The target is a thioredoxin domain-containing protein from Mycoplasmopsis, or possibly one domain of it: MKEVIWKEIEPIIYNEHNKDTIYFLEFISKWNQEWKVMNKIIQKVEEYFKNNNKVVFLQIDADESSLFNNLNSNFEVIRIPTHIIMVNKKIIFKGYDNYPKEIFIDVITNILN

The starting binder is an antibody Fv, with a heavy and a light variable domain: VH: QVQLQQSGPELVRPGASVKMSCKASGYDISIYFMHWVKQRPGQALEWIGMIMELIDQITLNQKFRGKATLNVDKSSNTAYMQLSSLTSEDSAVYYCARRSLGDAYWGQGTTLTVSS VL: DIQMTQSPASLSASVGETVTITCRASENVNNQLTWYQQKQGKSPQLLVYNANNLAEGVPSRFSGSGSGTQFSLKINSLQPEDFGGYFCQHTGKKPWTFGGGTKLEVK

The two are predicted to dock like this:
Amino acid sequence: MKEVIWKEIEPIIYNEHNKDTIYFLEFISKWNQEWKVMNKIIQKVEEYFKNNNKVVFLQIDADESSLFNNLNSNFEVIRIPTHIIMVNKKIIFKGYDNYPKEIFIDVITNILN
Amino acid sequence: QVQLQQSGPELVRPGASVKMSCKASGYDISIYFMHWVKQRPGQALEWIGMIMELIDQITLNQKFRGKATLNVDKSSNTAYMQLSSLTSEDSAVYYCARRSLGDAYWGQGTTLTVSS
Amino acid sequence: DIQMTQSPASLSASVGETVTITCRASENVNNQLTWYQQKQGKSPQLLVYNANNLAEGVPSRFSGSGSGTQFSLKINSLQPEDFGGYFCQHTGKKPWTFGGGTKLEVK
């Protein structure tokens, strides 16, 4: 999963040219290791979609981005990790739990088809 | 172990409505898509639609728009489908199914007979 | 709607024979094709997903192949328990339609 700087990726995600791209955003922290369990699960989801250039997986530092506990953000990053799936500037999935990979695959597949 | 237990057979008159249930055990029904399928003898199966409560998603085959209504009750771990304005063409076996990558769990089916 | 044409509708074969069932989609569905087995009076059982992946517990004598618009289910060395109904379903563009089914009967 590619780690990115939020300030650099935000204009790309919200660009009209990318309105059909599905973004999986994983918010992590360098001070907390709990996200690493889900990171292994998300890597399997990423592998499932590896040949689909409309599905993009991004890892974002919640502290560096200033999105952790940010009241001005609709992501509601209040726990680490936070899982976001979005397309066309809309959040489709927001979750904080340990989900099986099939949940993420099903949600993304429904958007694609 | 994942199991889907559907409600029993229904015999109804034309023009009525029916609500059938699909009780899930072994998982949280609200976080997976539940699919509904119609099967008539001598015809291809028909995908009615699907529902996932977690993301407030309901998707219906356009053919069943106005005919079928899908709901999930998380507290009873049960999915429901209501069929309205019944005709003899609605006589079929109806399945609920949890389908995801590499897995499919089907209920035993609910037989609906619409008879004058 | 994407139409699924399944053939043959009926097939007679003996134990030990190899059989092939086909599904044709009217439009490209990539690899989004599923095969089910359904015995009379029973609910469907998953055999193959994404065209060529066997579901857990499915015997290796079953195999799926194809992509785009042409798909096949092959059963090598038929066993007595393999007789029954078979059908495909695509999960490409909605609605997710089914093939008409194949009844596999003992000769």

The site centers on a target helix that includes Glu102 through Asn110, together with Tyr48, the strand around Phe93 and loop residues such as Asn113. The binder's heavy chain lies against the helix and Phe93, while its light chain hydrogen-bonds to Tyr48, Asn110 and Asn113.

Binder residues carry the prefix H: or L:, and target residues have none. Numbering runs sequentially along each chain and follows no antibody scheme. All structures and outcomes here are computed, not measured. Each step mutates the working design, meaning the best one so far.

Step 1 is H:L54F, and the prediction classes it as strongly affinity-reducing. H:Leu54, in CDR-H2, rests against the target's Phe93. Phenylalanine keeps the position hydrophobic and could in principle pair with that ring, yet the variant has no reliable placement on the target. The larger, flatter side chain may be hard to accommodate in this particular sequence. The starting design stays.

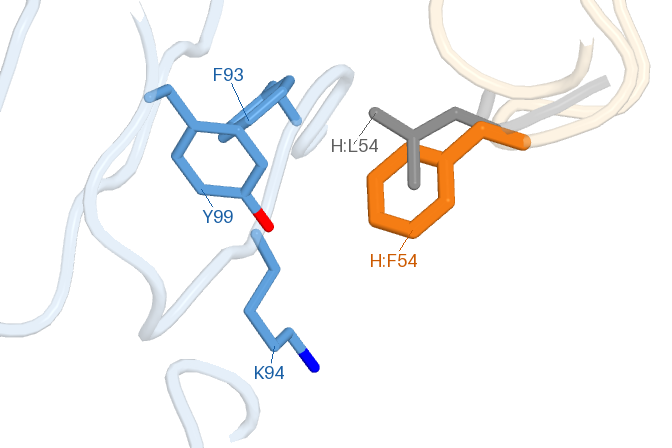
H:L54F is overlaid on the earlier design's pose, with the old side chain in gray, the new one in orange, and target residues Phe93, Lys94 and Tyr99 in blue. Only one of the repeated predictions is pictured each time, with dashes for its possible hydrogen bonds; the text goes by what most predictions agree on, which may be fewer bonds.

In step 2, the L:G92K variant is a weaker predicted binder than the working design. L:Gly92, in CDR-L3, only grazes Asn113, and lysine does the same, so the contacts don't explain the loss. Glycine may allow a backbone shape that suits this loop, and it is kept.

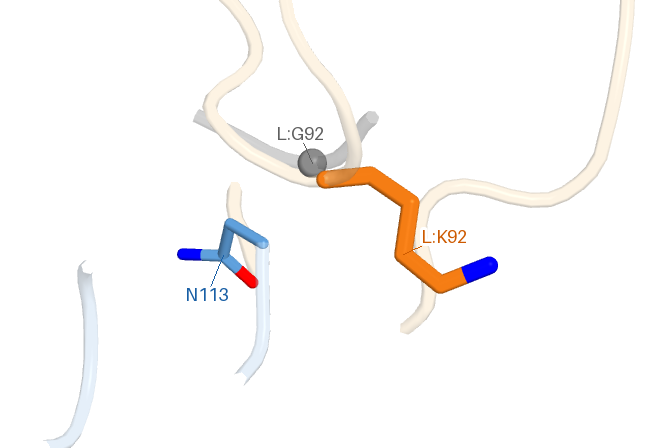
L:G92K is shown with the target's Asn113.

Step 3, L:K94N, seems to diminish predicted affinity sharply. L:Lys94, also in CDR-L3, hydrogen-bonds to the side chain of Asn110 and the backbones of Asn110 and Asn113, and it lies along Asn113. With asparagine, the model finds no convincing complex. Asparagine can donate hydrogen bonds too, but it probably lacks the reach and charge that suit lysine to these carbonyl oxygens. The mutation is dropped.

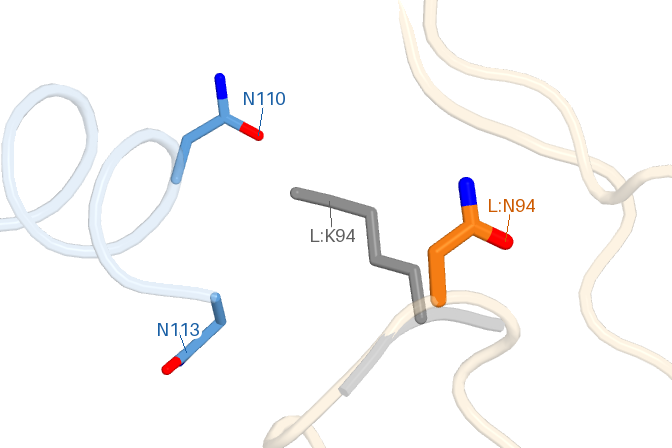
L:K94N is overlaid on the earlier pose beside target residues Asn110 and Asn113.

Step 4 tries H:S100D, and modelled affinity falls far below that of the working design. H:Ser100, in CDR-H3, sits against Glu102, on a helix face that also carries Asp106. The aspartate variant cannot be placed with confidence, plausibly because it brings a negative charge to an already acidic patch. Serine stays.

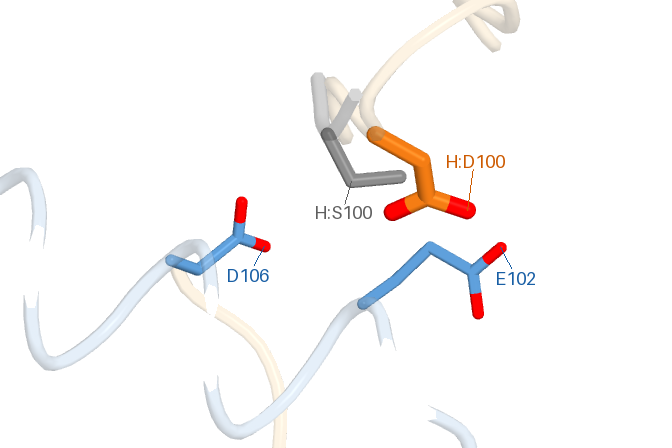
H:S100D is overlaid on the earlier pose beside target residues Glu102 and Asp106.

The mutant in step 5 is H:Y32L, computed to be strongly affinity-reducing. H:Tyr32, in CDR-H1, leans on Ile103. Leucine might seem a reasonable partner for isoleucine, but it leaves the binding arrangement uncertain. This suggests that the shape of the tyrosine matters beyond its hydrophobicity, and the working design is unchanged.

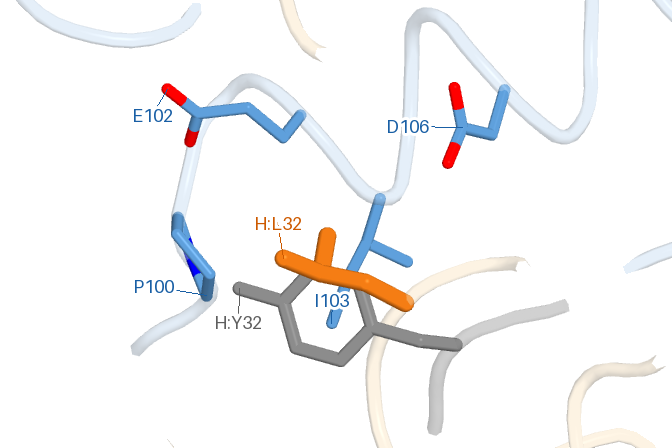
H:Y32L is shown with target residues Pro100, Glu102, Ile103 and Asp106.

In step 6, the H:D103S variant, set against the working design, is a stronger predicted binder. H:Asp103, in CDR-H3, holds its negative charge close to that of Glu102. Serine makes no lasting contact with the target, so the likely benefit is relief from repulsion. The interface also shifts elsewhere: H:Leu54 picks up Tyr99, while H:Ile31 loses touch with Ile103. The mutation joins the working design.

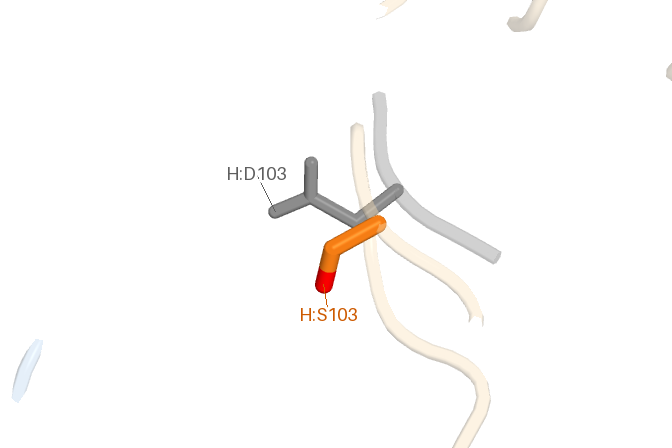
H:D103S is shown in close-up, with no target residue near enough to draw.

Step 7 applies H:L54F to this updated sequence, where it seems to cut predicted affinity steeply. H:Leu54 now touches both Phe93 and Tyr99, and replacing it again leaves no trustworthy pose. Removing the charge at H:103 is evidently not enough to accommodate the ring, so leucine is retained.

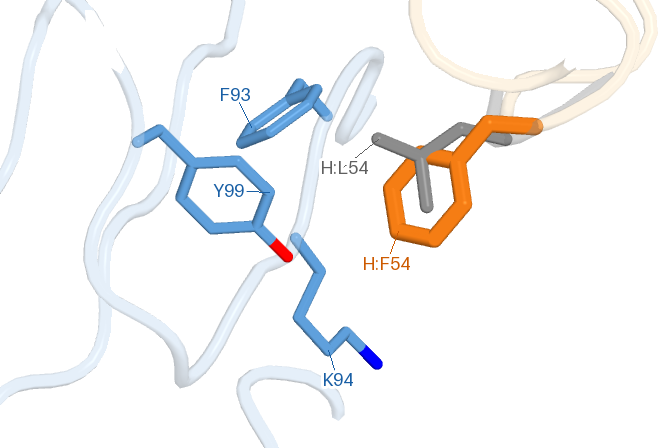
H:L54F is shown with target residues Phe93, Lys94 and Tyr99.

With H:F33W in step 8, expected affinity is greatly diminished versus the working design. H:Phe33, in CDR-H1, lies across Asp106, Val107 and Asn110 on the helix. Tryptophan is also aromatic, but the variant has no well-defined position on the target. Its larger ring system may be too much for a spot so close to the helix, and it is not adopted.

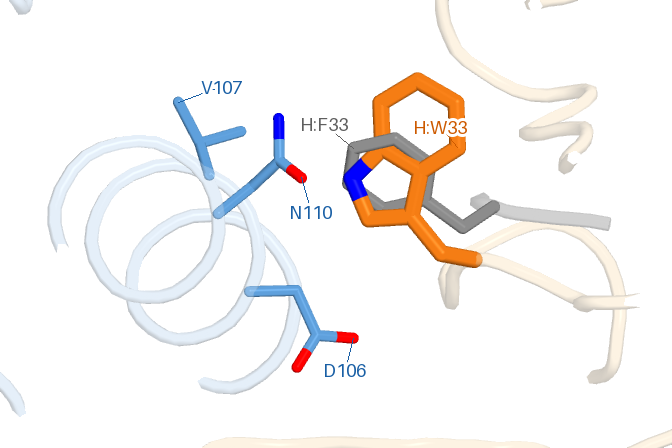
H:F33W is shown with target residues Asp106, Val107 and Asn110.

Step 9 is L:N50F, which the prediction classes as strongly affinity-reducing. L:Asn50, in CDR-L2, hydrogen-bonds to the target's Tyr48. Phenylalanine cannot make that bond, and no credible complex emerges with ring packing in its place. The lost polar group, the added bulk or both may be responsible. Asparagine stays.

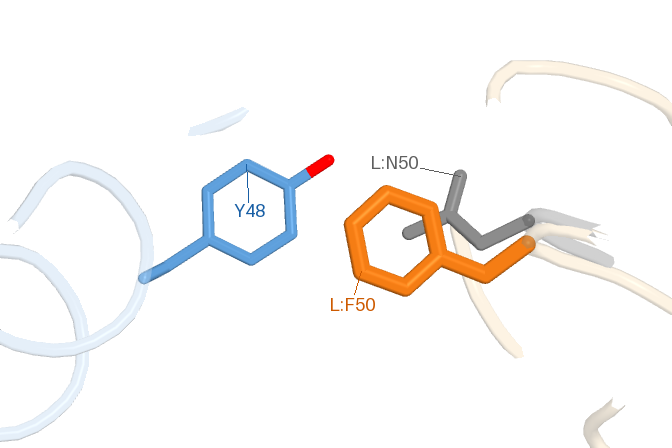
L:N50F is overlaid on the earlier pose beside the target's Tyr48.

In step 10, the H:L54F/H:R99K variant is a stronger predicted binder than the working design. H:Phe54 sits against Phe93 but gives up leucine's contact with Tyr99. In CDR-H3, H:Lys99 only brushes Asp106, as arginine did. Elsewhere, H:Ile31 regains Ile103, and L:Gln32 in CDR-L1 forms a hydrogen bond to Asn113.

This variant differs from that of step 7 only by H:R99K, so the lysine appears to make phenylalanine acceptable. Its own contacts don't show how, though a slimmer cation might let the loops settle differently. Since H:R99K is not tested alone, we can't say whether the ring adds anything to the gain. Both mutations are carried forward.

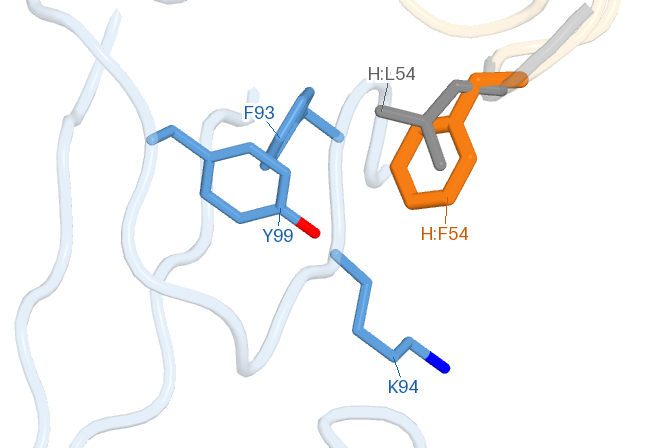
The H:L54F mutation of the pair is shown with target residues Phe93, Lys94 and Tyr99.

Step 11, H:D56G, seems to leave predicted affinity about intact. Neither aspartate nor glycine at this CDR-H2 position keeps a steady contact with the target. Unlike H:Asp103, this acid has no evident conflict with a target charge, which may be why removing it achieves little. The working design keeps H:Asp56.

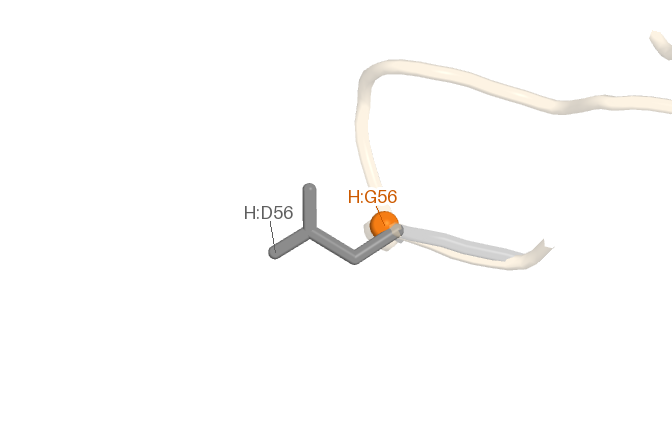
H:D56G is shown in close-up, with no target residue within drawing range.

Step 12 brings H:Q57S, and computed affinity improves over the working design. Glutamine and serine at this CDR-H2 position both make only glancing contact with Asn110, so the contacts offer no clear cause. A small polar side chain may simply fit more easily at the edge of the interface. The serine is carried forward.

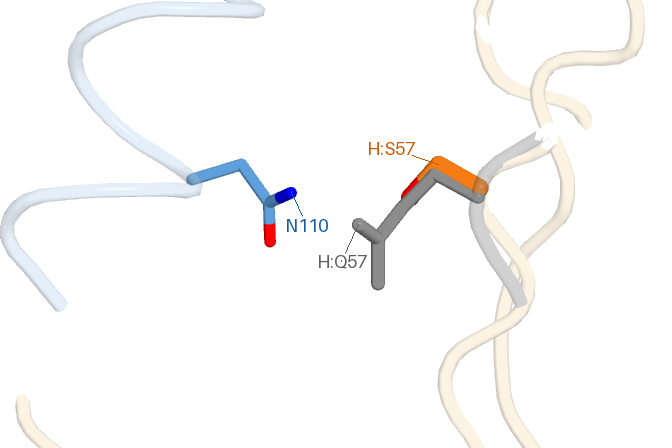
H:Q57S is shown with the target's Asn110.

The mutant in step 13 is H:S100Y, predicted to be strongly affinity-reducing. By now H:Ser100 both touches Glu102 and hydrogen-bonds to Asp106. Tyrosine also has a hydroxyl, but holds it at the far end of a large ring, and the variant gives no dependable pose. Together with the aspartate result, this points to a position that needs something small and uncharged. Serine stays.

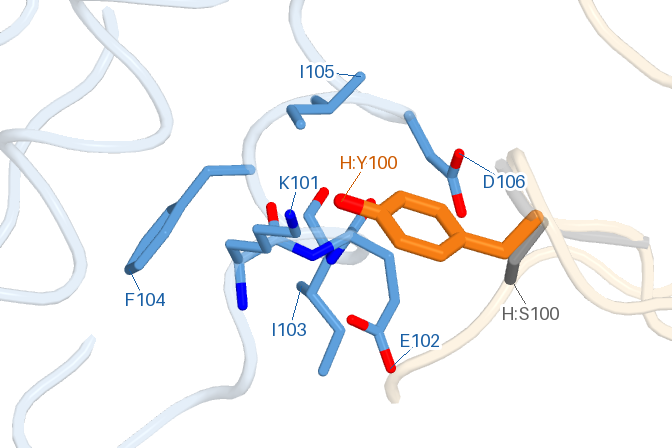
H:S100Y is overlaid on the earlier pose beside target residues Lys101 through Asp106.

In step 14, the L:K94H variant is modelled as a far weaker binder than the working design. L:Lys94 hydrogen-bonds to the backbone and side chain of Asn110 and rests against Asn113. Histidine, like asparagine before it, yields no convincing complex. Both are shorter than lysine and mostly or wholly neutral, which supports the idea that reach, charge or both matter here. Lysine is kept.

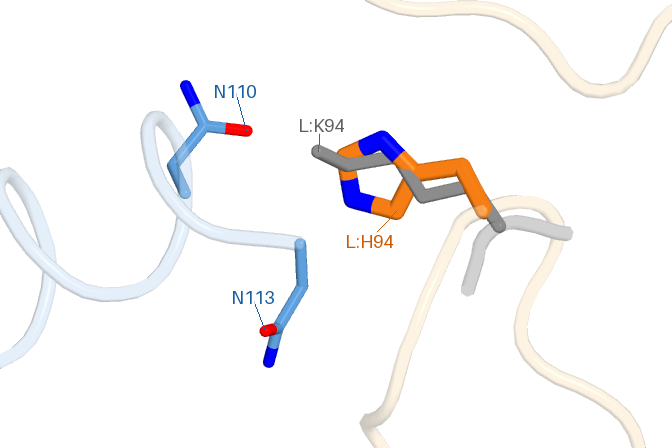
L:K94H is overlaid on the earlier pose beside target residues Asn110 and Asn113.

Step 15, L:K93I, seems to leave expected affinity roughly where it is. L:Lys93 only skims Asn113, and so does isoleucine. Adjacent lysines in CDR-L3 thus respond very differently to substitution, probably because only L:Lys94 is closely engaged with the target. The mutation is not carried forward.

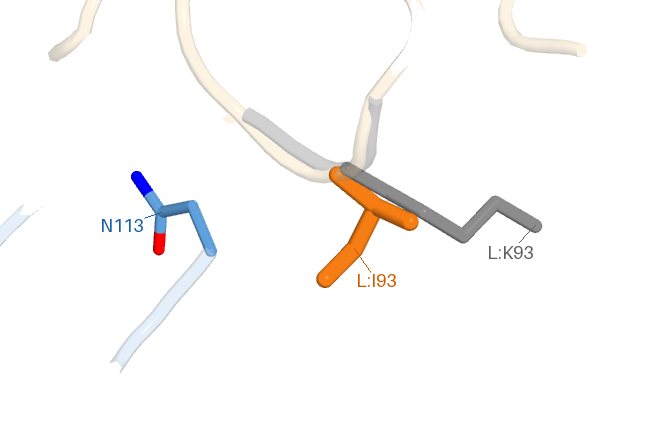
L:K93I is shown with the target's Asn113.

With H:I55V in step 16, predicted affinity is diminished versus the working design. H:Ile55, in CDR-H2, spans Ile92 and Phe93 on the strand and Val107 on the helix. Valine, one carbon smaller, keeps only Phe93. Isoleucine's extra length appears to be what lets it bridge this hydrophobic patch, and it stays.

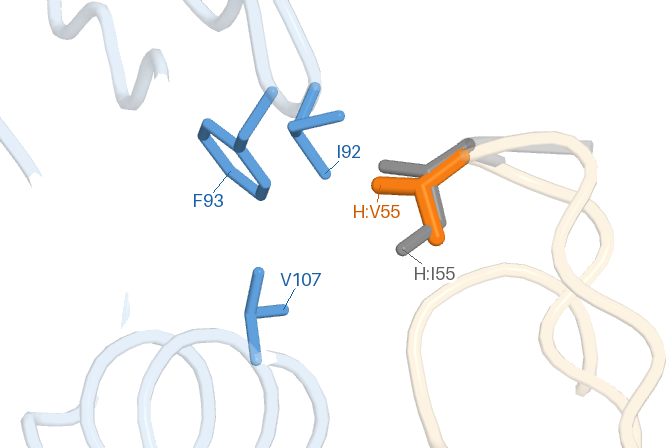
H:I55V is shown with target residues Ile92, Phe93 and Val107.

The best design overall is the one from step 12, H:L54F/H:Q57S/H:R99K/H:D103S, with the light chain unchanged. Its interface is modelled with confidence, and it is predicted to bind far better than the start.

Its sequence is: VH: QVQLQQSGPELVRPGASVKMSCKASGYDISIYFMHWVKQRPGQALEWIGMIMEFIDSITLNQKFRGKATLNVDKSSNTAYMQLSSLTSEDSAVYYCARKSLGSAYWGQGTTLTVSS VL: DIQMTQSPASLSASVGETVTITCRASENVNNQLTWYQQKQGKSPQLLVYNANNLAEGVPSRFSGSGSGTQFSLKINSLQPEDFGGYFCQHTGKKPWTFGGGTKLEVK

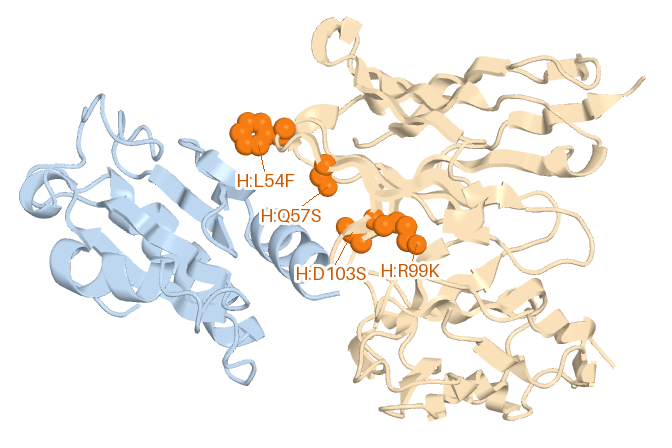
The whole final complex is shown with the target in pale blue, the binder in pale orange, and the side chains that differ from the start as orange spheres.

Against this target, the predictions favor closely fitted hydrophobic side chains over the helix and strand. H:Ile31 and H:Tyr32 cover Ile103, H:Phe33 lies across the helix with H:Met50 and H:Met52, and H:Leu101 meets Tyr48 and Ile105. H:Ile55 links strand to helix. Phe93 accepts leucine at H:54, or phenylalanine when H:Lys99 accompanies it. Even conservative swaps at H:32, H:33 and H:55 are predicted to cost affinity.

Near the acidic Glu102 and Asp106, the predictions favor small, neutral side chains: serine at H:100 to hydrogen-bond, and serine at H:103 in place of a like charge. Serine is also preferred to glutamine at H:57, for reasons that are less clear. The light chain supplies polar partners, with L:Asn50 for Tyr48, the long, positive L:Lys94 for Asn110, and L:Gln32 and the backbone of L:Thr91 for Asn113. H:56 and L:93 tolerate the changes tried. The things to avoid, as modelled, are negative charge near Glu102, a bulky ring at H:100 or L:50, lysine in place of L:Gly92, and shorter, neutral substitutes for L:Lys94.